User: The target is a META domain-containing protein: MKKSVFNLFVFMFLFALTACDNDDCSCDDEIYGKWEAKEFMSIESVLYVKNNDYNPVIEFKNDGSYHLGLDVNTCFGDFDLEENQVLSISDAGCTEACCDSDFSQKFTSMLPQVSGYEIETSTLILEVEGWGWIELARVSE

The starting nanobody, numbered sequentially along its chain, is: EVQLVESGGGLVQAGGSLRLSCVASGITSRLHPLAWYRQPPGNERDWVATIRGRVIIYADSVKGRFTVSRDNAKNTLYLQMNSLEPEDTATYYCWDREDDIWGQGTLVTVSS

Computed backbone of the complex, before any changes:
């Protein structure tokens, strides 16, 4: 009985509990948890240097929602995972305190443009086709 | 230890094509970013394209004419250059940003 591992019990048998290696990284639970945005690399990368004081933290939750902690604001939204590490992220709904850094504002604005992701060890890459990527590091507890 | 070796440069007529290769020994991660740069004679190095995983970004000057691909099994980065123009004449380099390592370059000359 492994239904507690997979809260959507109808789909437990569709996703084997196997180690993710090579192309078997269809284990979507690896994206869940907290990630700290470290930098952008893009055609605009010269304009967006890494933060010196605070990096946004995004949490992808098992219920398909995400939470985002910025410099002063907190945001939330929804995301959807599909096959082949396809990812879609909704616009964030945010509190409106002044003021988040340019880095945090750019990160938030790019989320709906994300089309996919790749994970290797503690590194997450959010992919924006034609523009570049956002590099994130897993927040250790 | 990371080493980058470019090859495939040569003399080509305007409108022609070339494919450059960069063998990137010592890189085992497909998420390790690699880039193509070029240095025209008497000028500074200009960014051409960067690849990380499935994402490829191009400079505006080469979009639609140049295509990057990567063969992870061979640790080789490719640059397919089509519709070449004399302004594409340059020494082409691959660059490992993470380690700040350059190859020695391969010369492309486009004659009119």
């Amino acid at each position: 009985m492994k239904k507690s591992v997979f809260n959507l019990f109808v789909f437990m048998f569709l996703f084997a509990l196997t180690a993710c290696d090579n192309d078997d990284c269809s284990c979507d639970d690896e994206i869940y948890g907290k990630w700290e945005a470290k930098e952008f690399m893009s055609i605009e990368s010269v304009l967006y240097v890494k933060n010196n004081d605070y990096n946004p933290v995004i949490e992808f939750k098992n219920d398909g929602s995400y939470h985002l902690g910025l410099d002063v604001n907190t945001c939330f939204g929804d995301f959807d995972l599909e096959e082949n590490q396809v990812l879609s992220i909704s616009d964030a709904g945010c509190t409106e305190a002044c003021c988040d850094s340019d880095f945090s504002q750019k990160f938030t604005s790019m989320l709906p443009q994300v089309s996919g992701y790749e994970i290797e060890t503690s590194t997450l890459i959010l992919e924006v086709e034609g523009w570049g990527w956002i590099e994130l590091a897993r927040v250790s507890e | 230890e990371v080493q980058l070796v470019e090859s495939g440069g040569g003399l080509v007529q305007a409108g022609g094509s070339l494919r450059l290769s960069c063998v990137a020994s010592g890189i085992t991660s497909r998420l390790h970013p690699l880039a193509w740069y070029r240095q025209p004679p008497g000028n500074e190095r200009d960014w051409v394209a960067t690849i990380r995983g499935r994402v490829i970004i191009y400079a505006d000057s080469v979009k639609g004419r140049f295509t990057v691909s990567r063969d992870n099994a061979k640790n080789t980065l490719y640059l397919q250059m089509n519709s070449l123009e004399p302004e594409d004449t340059a020494t082409y380099y691959c660059w490992d940003r993470e380690d700040d390592i350059w190859g020695q370059g391969t010369l492309v000359t486009v004659s009119s």

All structures and outcomes here are computed predictions, not measurements.

What would you anticipate for binding with P33V+R52Q in the binder?

Reply: A predicted improvement, so this becomes the running best. In CDR2, Q52 still rests against target I125 and W133, but replaces arginine's salt bridge to target E135 with hydrogen bonds to W133 and E135. In CDR1, position 33 moves from target W133 to M41, while the backbones of binder R30 and L31 gain hydrogen bonds to target E120. These gains may outweigh the hydrogen bonds that binder R54 loses to the target backbone, though neither substitution can be credited alone.

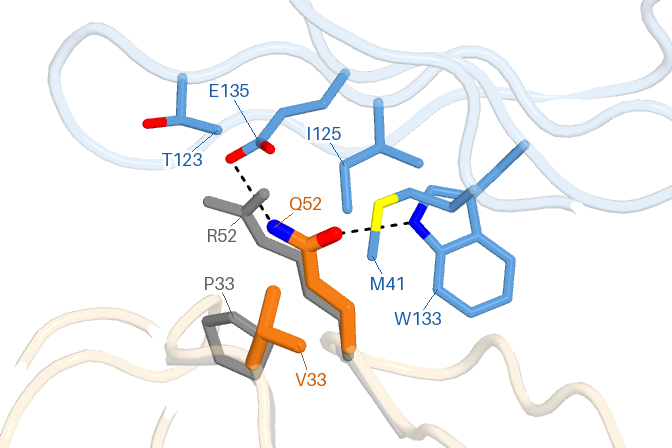
R52Q+P33V near target M41, W133 and E135, with old side chains gray, new ones orange and target residues blue. In every panel, a dashed line is a polar contact in that particular model; some don't hold up in repeat predictions, and the text doesn't count them.

User: Would swapping the running best for the I56T+I57L design improve binding?

Reply: Yes, an improvement is predicted, and both substitutions carry forward. In CDR2, L57 meets target S42, I43 and W133 just as isoleucine does, and position 56 still only grazes W133. Binder R54 regains a hydrogen bond to the backbone of target Y117, while binder L31 loses touch with target I119. These small shifts do not clearly explain the gain.

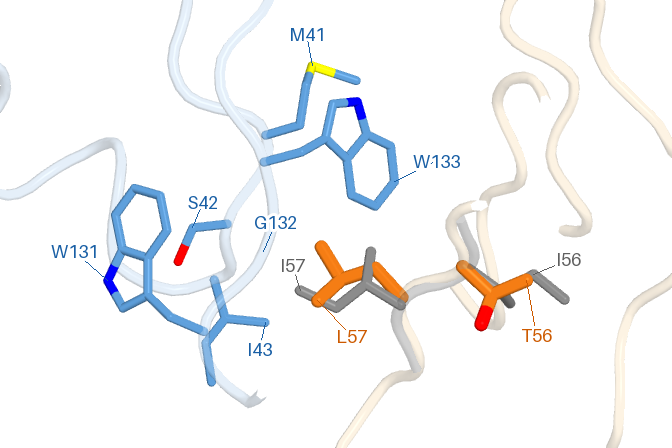
I57L+I56T with target S42, I43 and W133.

User: Is binding increased, decreased or unchanged by S29T+T56S+L57G?

Reply: Predicted binding is greatly decreased. In the running best, binder S29 hydrogen-bonds to target E120, and binder L57 covers target S42, I43 and W133, with binder T56 at the fringe. Glycine would remove that packing and loosen the backbone, but this design has no reliable modelled pose, so that remains an inference.

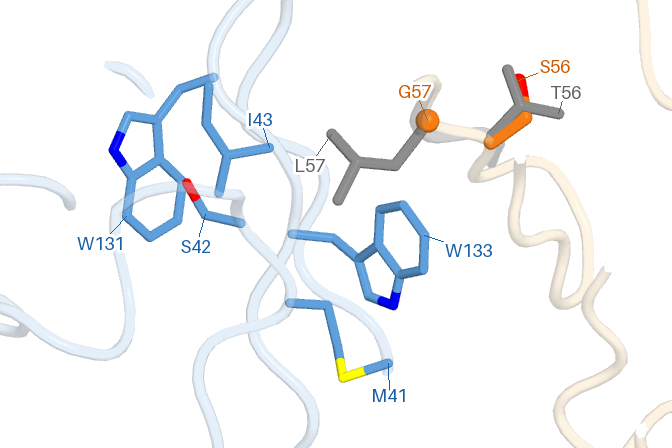
L57G+T56S overlaid beside target S42, I43 and W133.

User: How would you characterise the effect of H32R+D99S+D100N?

Reply: Favourable: predicted binding improves, making this the running best. None of these positions touches the target steadily, before or after. Elsewhere, binder L31 trades target I125 for I119, and binder R54 gains a salt bridge to target E118 while losing its bond to Y117. Adding an arginine and removing aspartates makes the binder more positive, which may suit this glutamate-rich site from a distance.

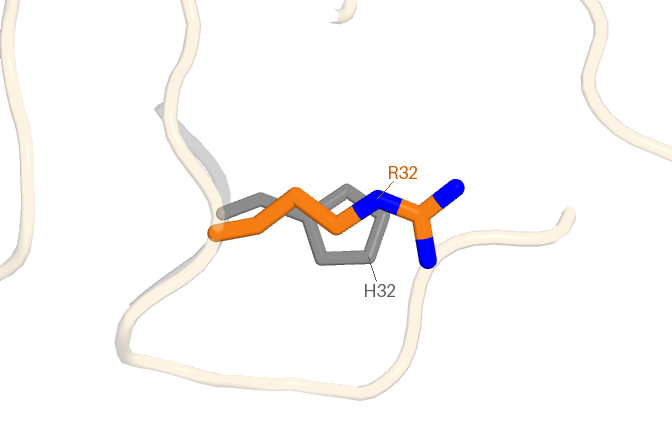
H32R, with no target residue close enough to be drawn.

User: Is R30K+L31R+T50D an upgrade over the running best?

Reply: No, it is a large predicted downgrade, with no dependable pose. Binder R30 ordinarily pairs with target E118, binder L31 lies across target E118, I119, E120 and T123, and binder T50 leans on target W133. Putting charges at the packing positions 31 and 50 may be costly, since charged groups resist leaving water.

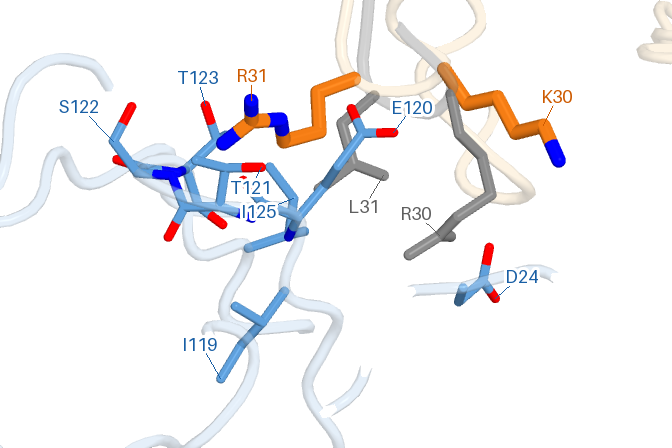
L31R+R30K overlaid beside target I119, E120 and T123.

User: What would you expect from T50F+G53K?

Reply: A steep decline in predicted binding. The compact binder T50 sits against target W133, and binder G53 just brushes target E118. A phenyl ring may not fit at 50, and lysine may strain a turn that relies on glycine's flexibility. The new placement is too uncertain to tell.

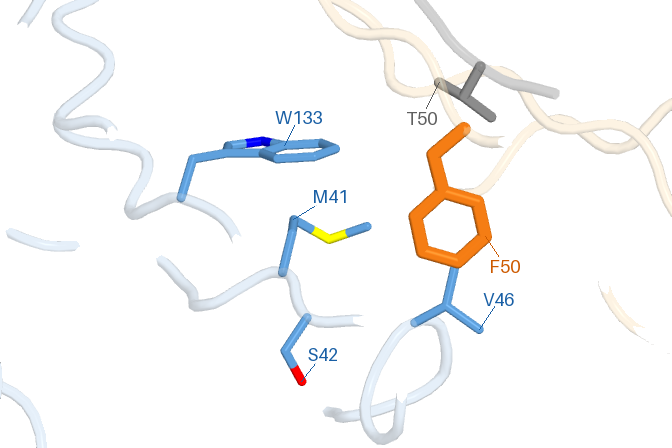
T50F with target M41, S42, V46 and W133.

User: Would switching to L57W+R97D improve the binder?

Reply: No, it is a major predicted setback, without a trustworthy bound structure. In CDR3, R97 forms salt bridges with target E39 and E135, so aspartate would probably turn attraction into repulsion. Tryptophan could also crowd target S42 and W133, where binder L57 fits.

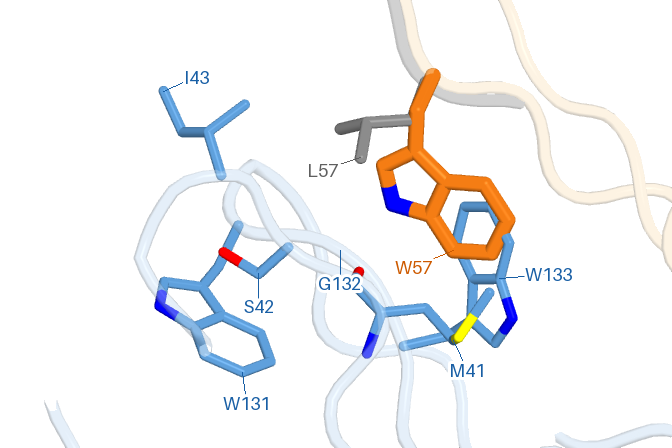
L57W overlaid beside target S42, I43, W131 and W133.

User: How would you classify the effect of L31P+T50S+G53A on binding?

Reply: Sharply decreased in the prediction, which settles on no clear pose. Proline lacks a backbone NH, so it could break the backbone hydrogen bond from binder L31 to target E120. Serine at 50 offers target W133 less surface than threonine, and alanine at 53 adds bulk near target E118. Any of these could contribute.

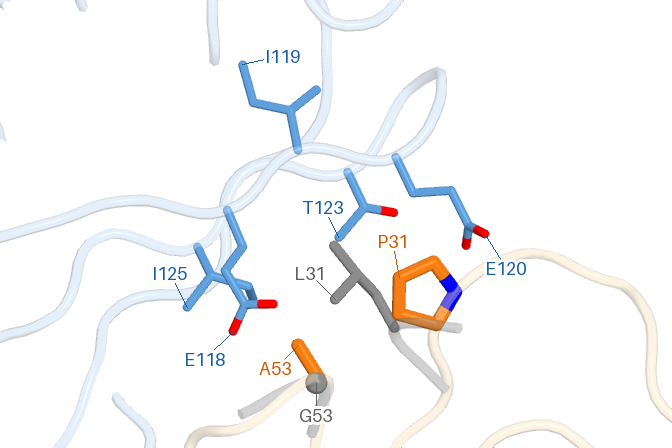
L31P+G53A overlaid beside target E118, I119 and E120.

User: What is the effect of R30I+G53S+R97M?

Reply: Strongly unfavourable: predicted binding suffers, and the binder cannot be placed reliably. Uncharged isoleucine and methionine cannot keep the salt bridges from binder R30 to target E118 and from binder R97 to target E39 and E135. That is a plausible cause, although losing binder G53 may matter too.

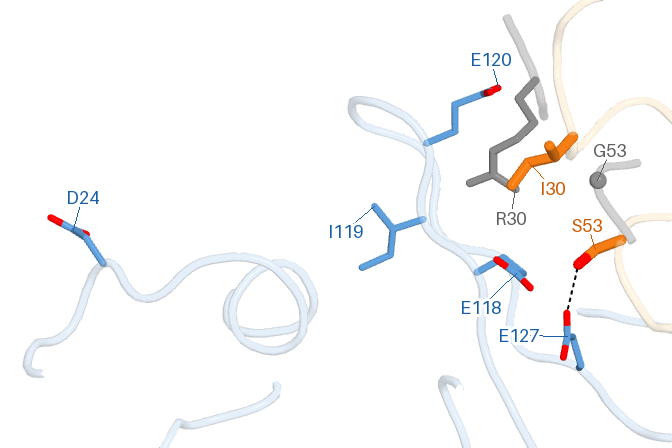
R30I+G53S with target E118, I119, E120 and E127.

User: Is Q52Y+L57Y an upgrade?

Reply: No, it is a severe computed downgrade. Binder Q52 and L57 both lie against target W133, and larger rings may overcrowd it. Tyrosine is also unlikely to reproduce glutamine's hydrogen bonds to target W133 and E135, though no credible pose emerges to check this.

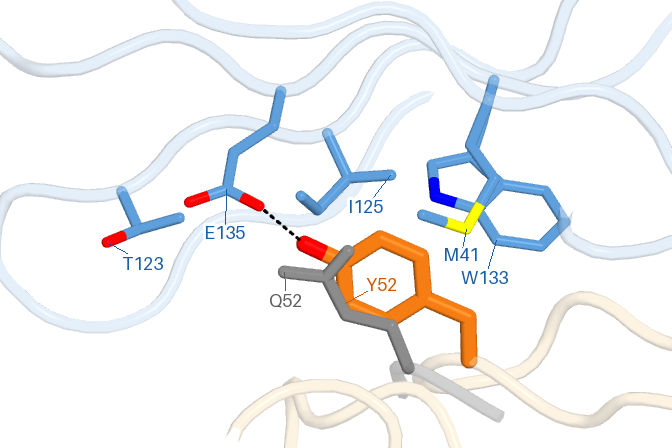
Q52Y with target I125, W133 and E135.

User: What outcome would you anticipate for S29Y+L31Y?

Reply: A large predicted decline, leaving the binding geometry unresolved. Binder S29 and L31 both hold target E120, through hydrogen bonds and leucine's packing. Bulky tyrosines may push CDR1 too far from that target strand to keep those bonds.

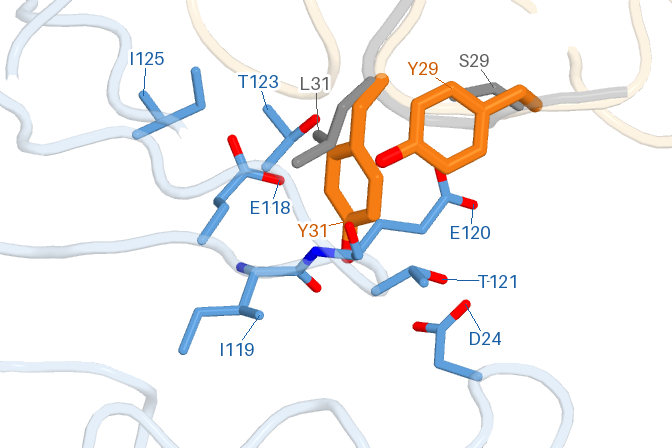
L31Y+S29Y overlaid beside target E118, E120 and T123.

User: Would Q52I+R54Y improve on the running best?

Reply: No, a serious setback is predicted, with no convincing pose. Isoleucine's side chain cannot hydrogen-bond to target W133 or E135 as binder Q52 does. Tyrosine lacks the charge with which binder R54 bridges target E118 and E127. Losing these polar anchors in CDR2 is a likely explanation.

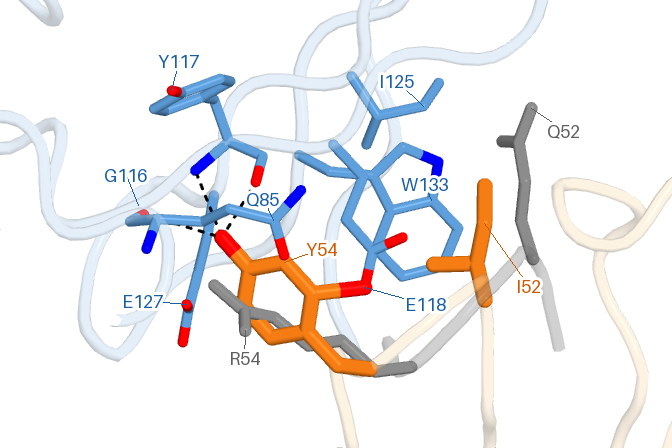
R54Y+Q52I with target Q85, E118, E127 and W133.

User: Does R30K+Q52N leave binding increased, decreased or unchanged?

Reply: Decreased, according to the prediction. Binder K30 keeps its backbone hydrogen bond to target E120, but loses arginine's salt bridge to target E118 and its bond to the I119 backbone. Binder N52 still touches target W133, but gives up target I125 and the hydrogen bonds to W133 and E135. Binder S29 also lets go of target E120. Both substitutions conserve chemical character, which suggests that reach and shape matter too.

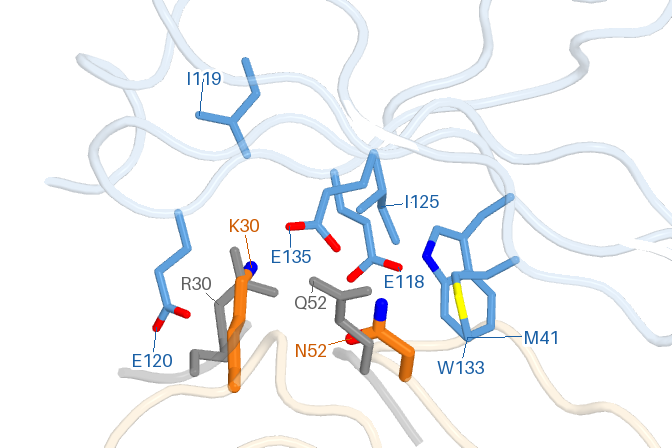
Q52N+R30K with target E118, E120, W133 and E135.

User: How would you characterise Q52R+T56I+R97Y?

Reply: Very unfavourable for predicted binding. Binder Y97 rests on target M41, losing arginine's salt bridges to target E39 and E135. The other substitutions restore starting residues: R52 pairs with target E135 again, and I56 makes no lasting contact. Binder L31 also loses its backbone bond to target E120 and its packing against I119 and T123. The lost charge at 97 and looser CDR1 may share the blame.

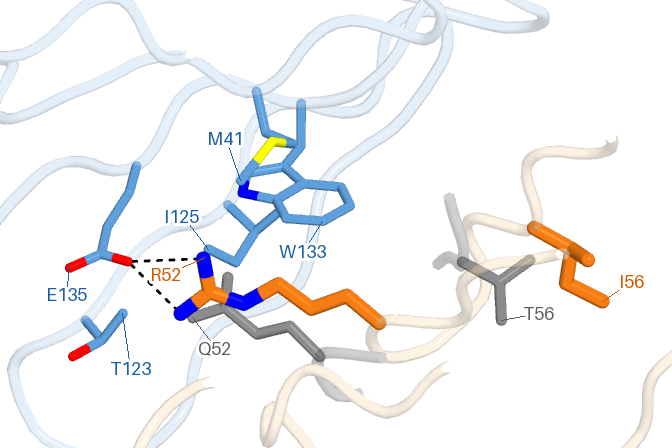
Q52R+T56I with target M41, I125, W133 and E135.

User: Is L31Y+T56A an upgrade for binding?

Reply: No, it is a large predicted downgrade, and the pose is uncertain. Binder T56 only skims target W133, whereas binder L31 fits closely against target E118, I119, E120 and T123. Both designs containing L31Y fare badly, so the ring is the likelier cause, though it never appears alone.

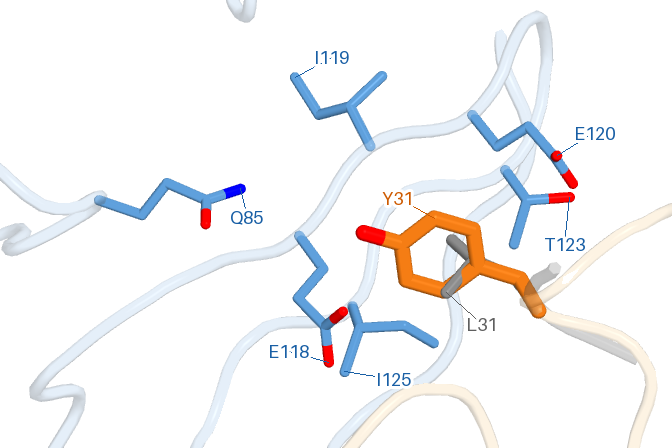
L31Y overlaid beside target E118, I119, E120 and T123.

User: Which design is best overall?

Reply: The one carrying H32R+P33V+R52Q+I56T+I57L+D99S+D100N. It is predicted to bind far better than the start, with a confidently modelled interface.

Its sequence is: EVQLVESGGGLVQAGGSLRLSCVASGITSRLRVLAWYRQPPGNERDWVATIQGRVTLYADSVKGRFTVSRDNAKNTLYLQMNSLEPEDTATYYCWDRESNIWGQGTLVTVSS

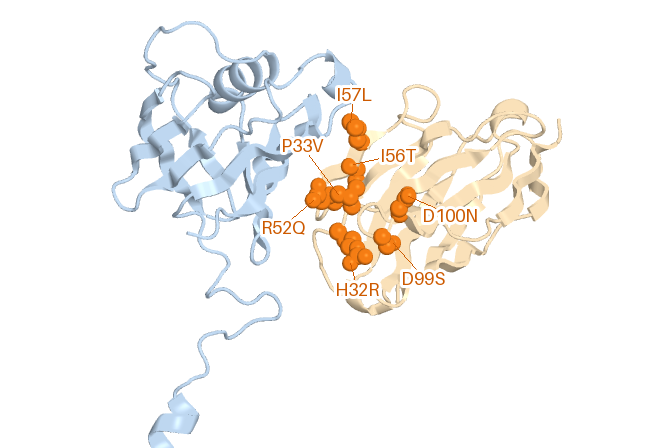
The final complex, with the target pale blue, the binder pale orange and side chains that differ from the start as orange spheres.

User: What does this target want from a binder?

Reply: The predictions favour arginines facing its glutamates: binder R30 at target E118, binder R54 at target E118 and E127, and binder R97 at target E39 and E135. Around target W133, they favour the binder's modestly sized T50, V55 and L57, with Q52 long enough to hydrogen-bond to target W133 and E135. Binder V33 and W47 cover target M41 and I43 respectively, while binder S29, L31 and the CDR1 backbone hold target E120. Less negative charge in CDR3 may help as well.

Because the substitutions come in groups, individual warnings are tentative. The predictions disfavour replacing the contacting arginines, shortening Q52, giving up G53, or putting aromatic rings at binder positions 31, 50, 52 and 57.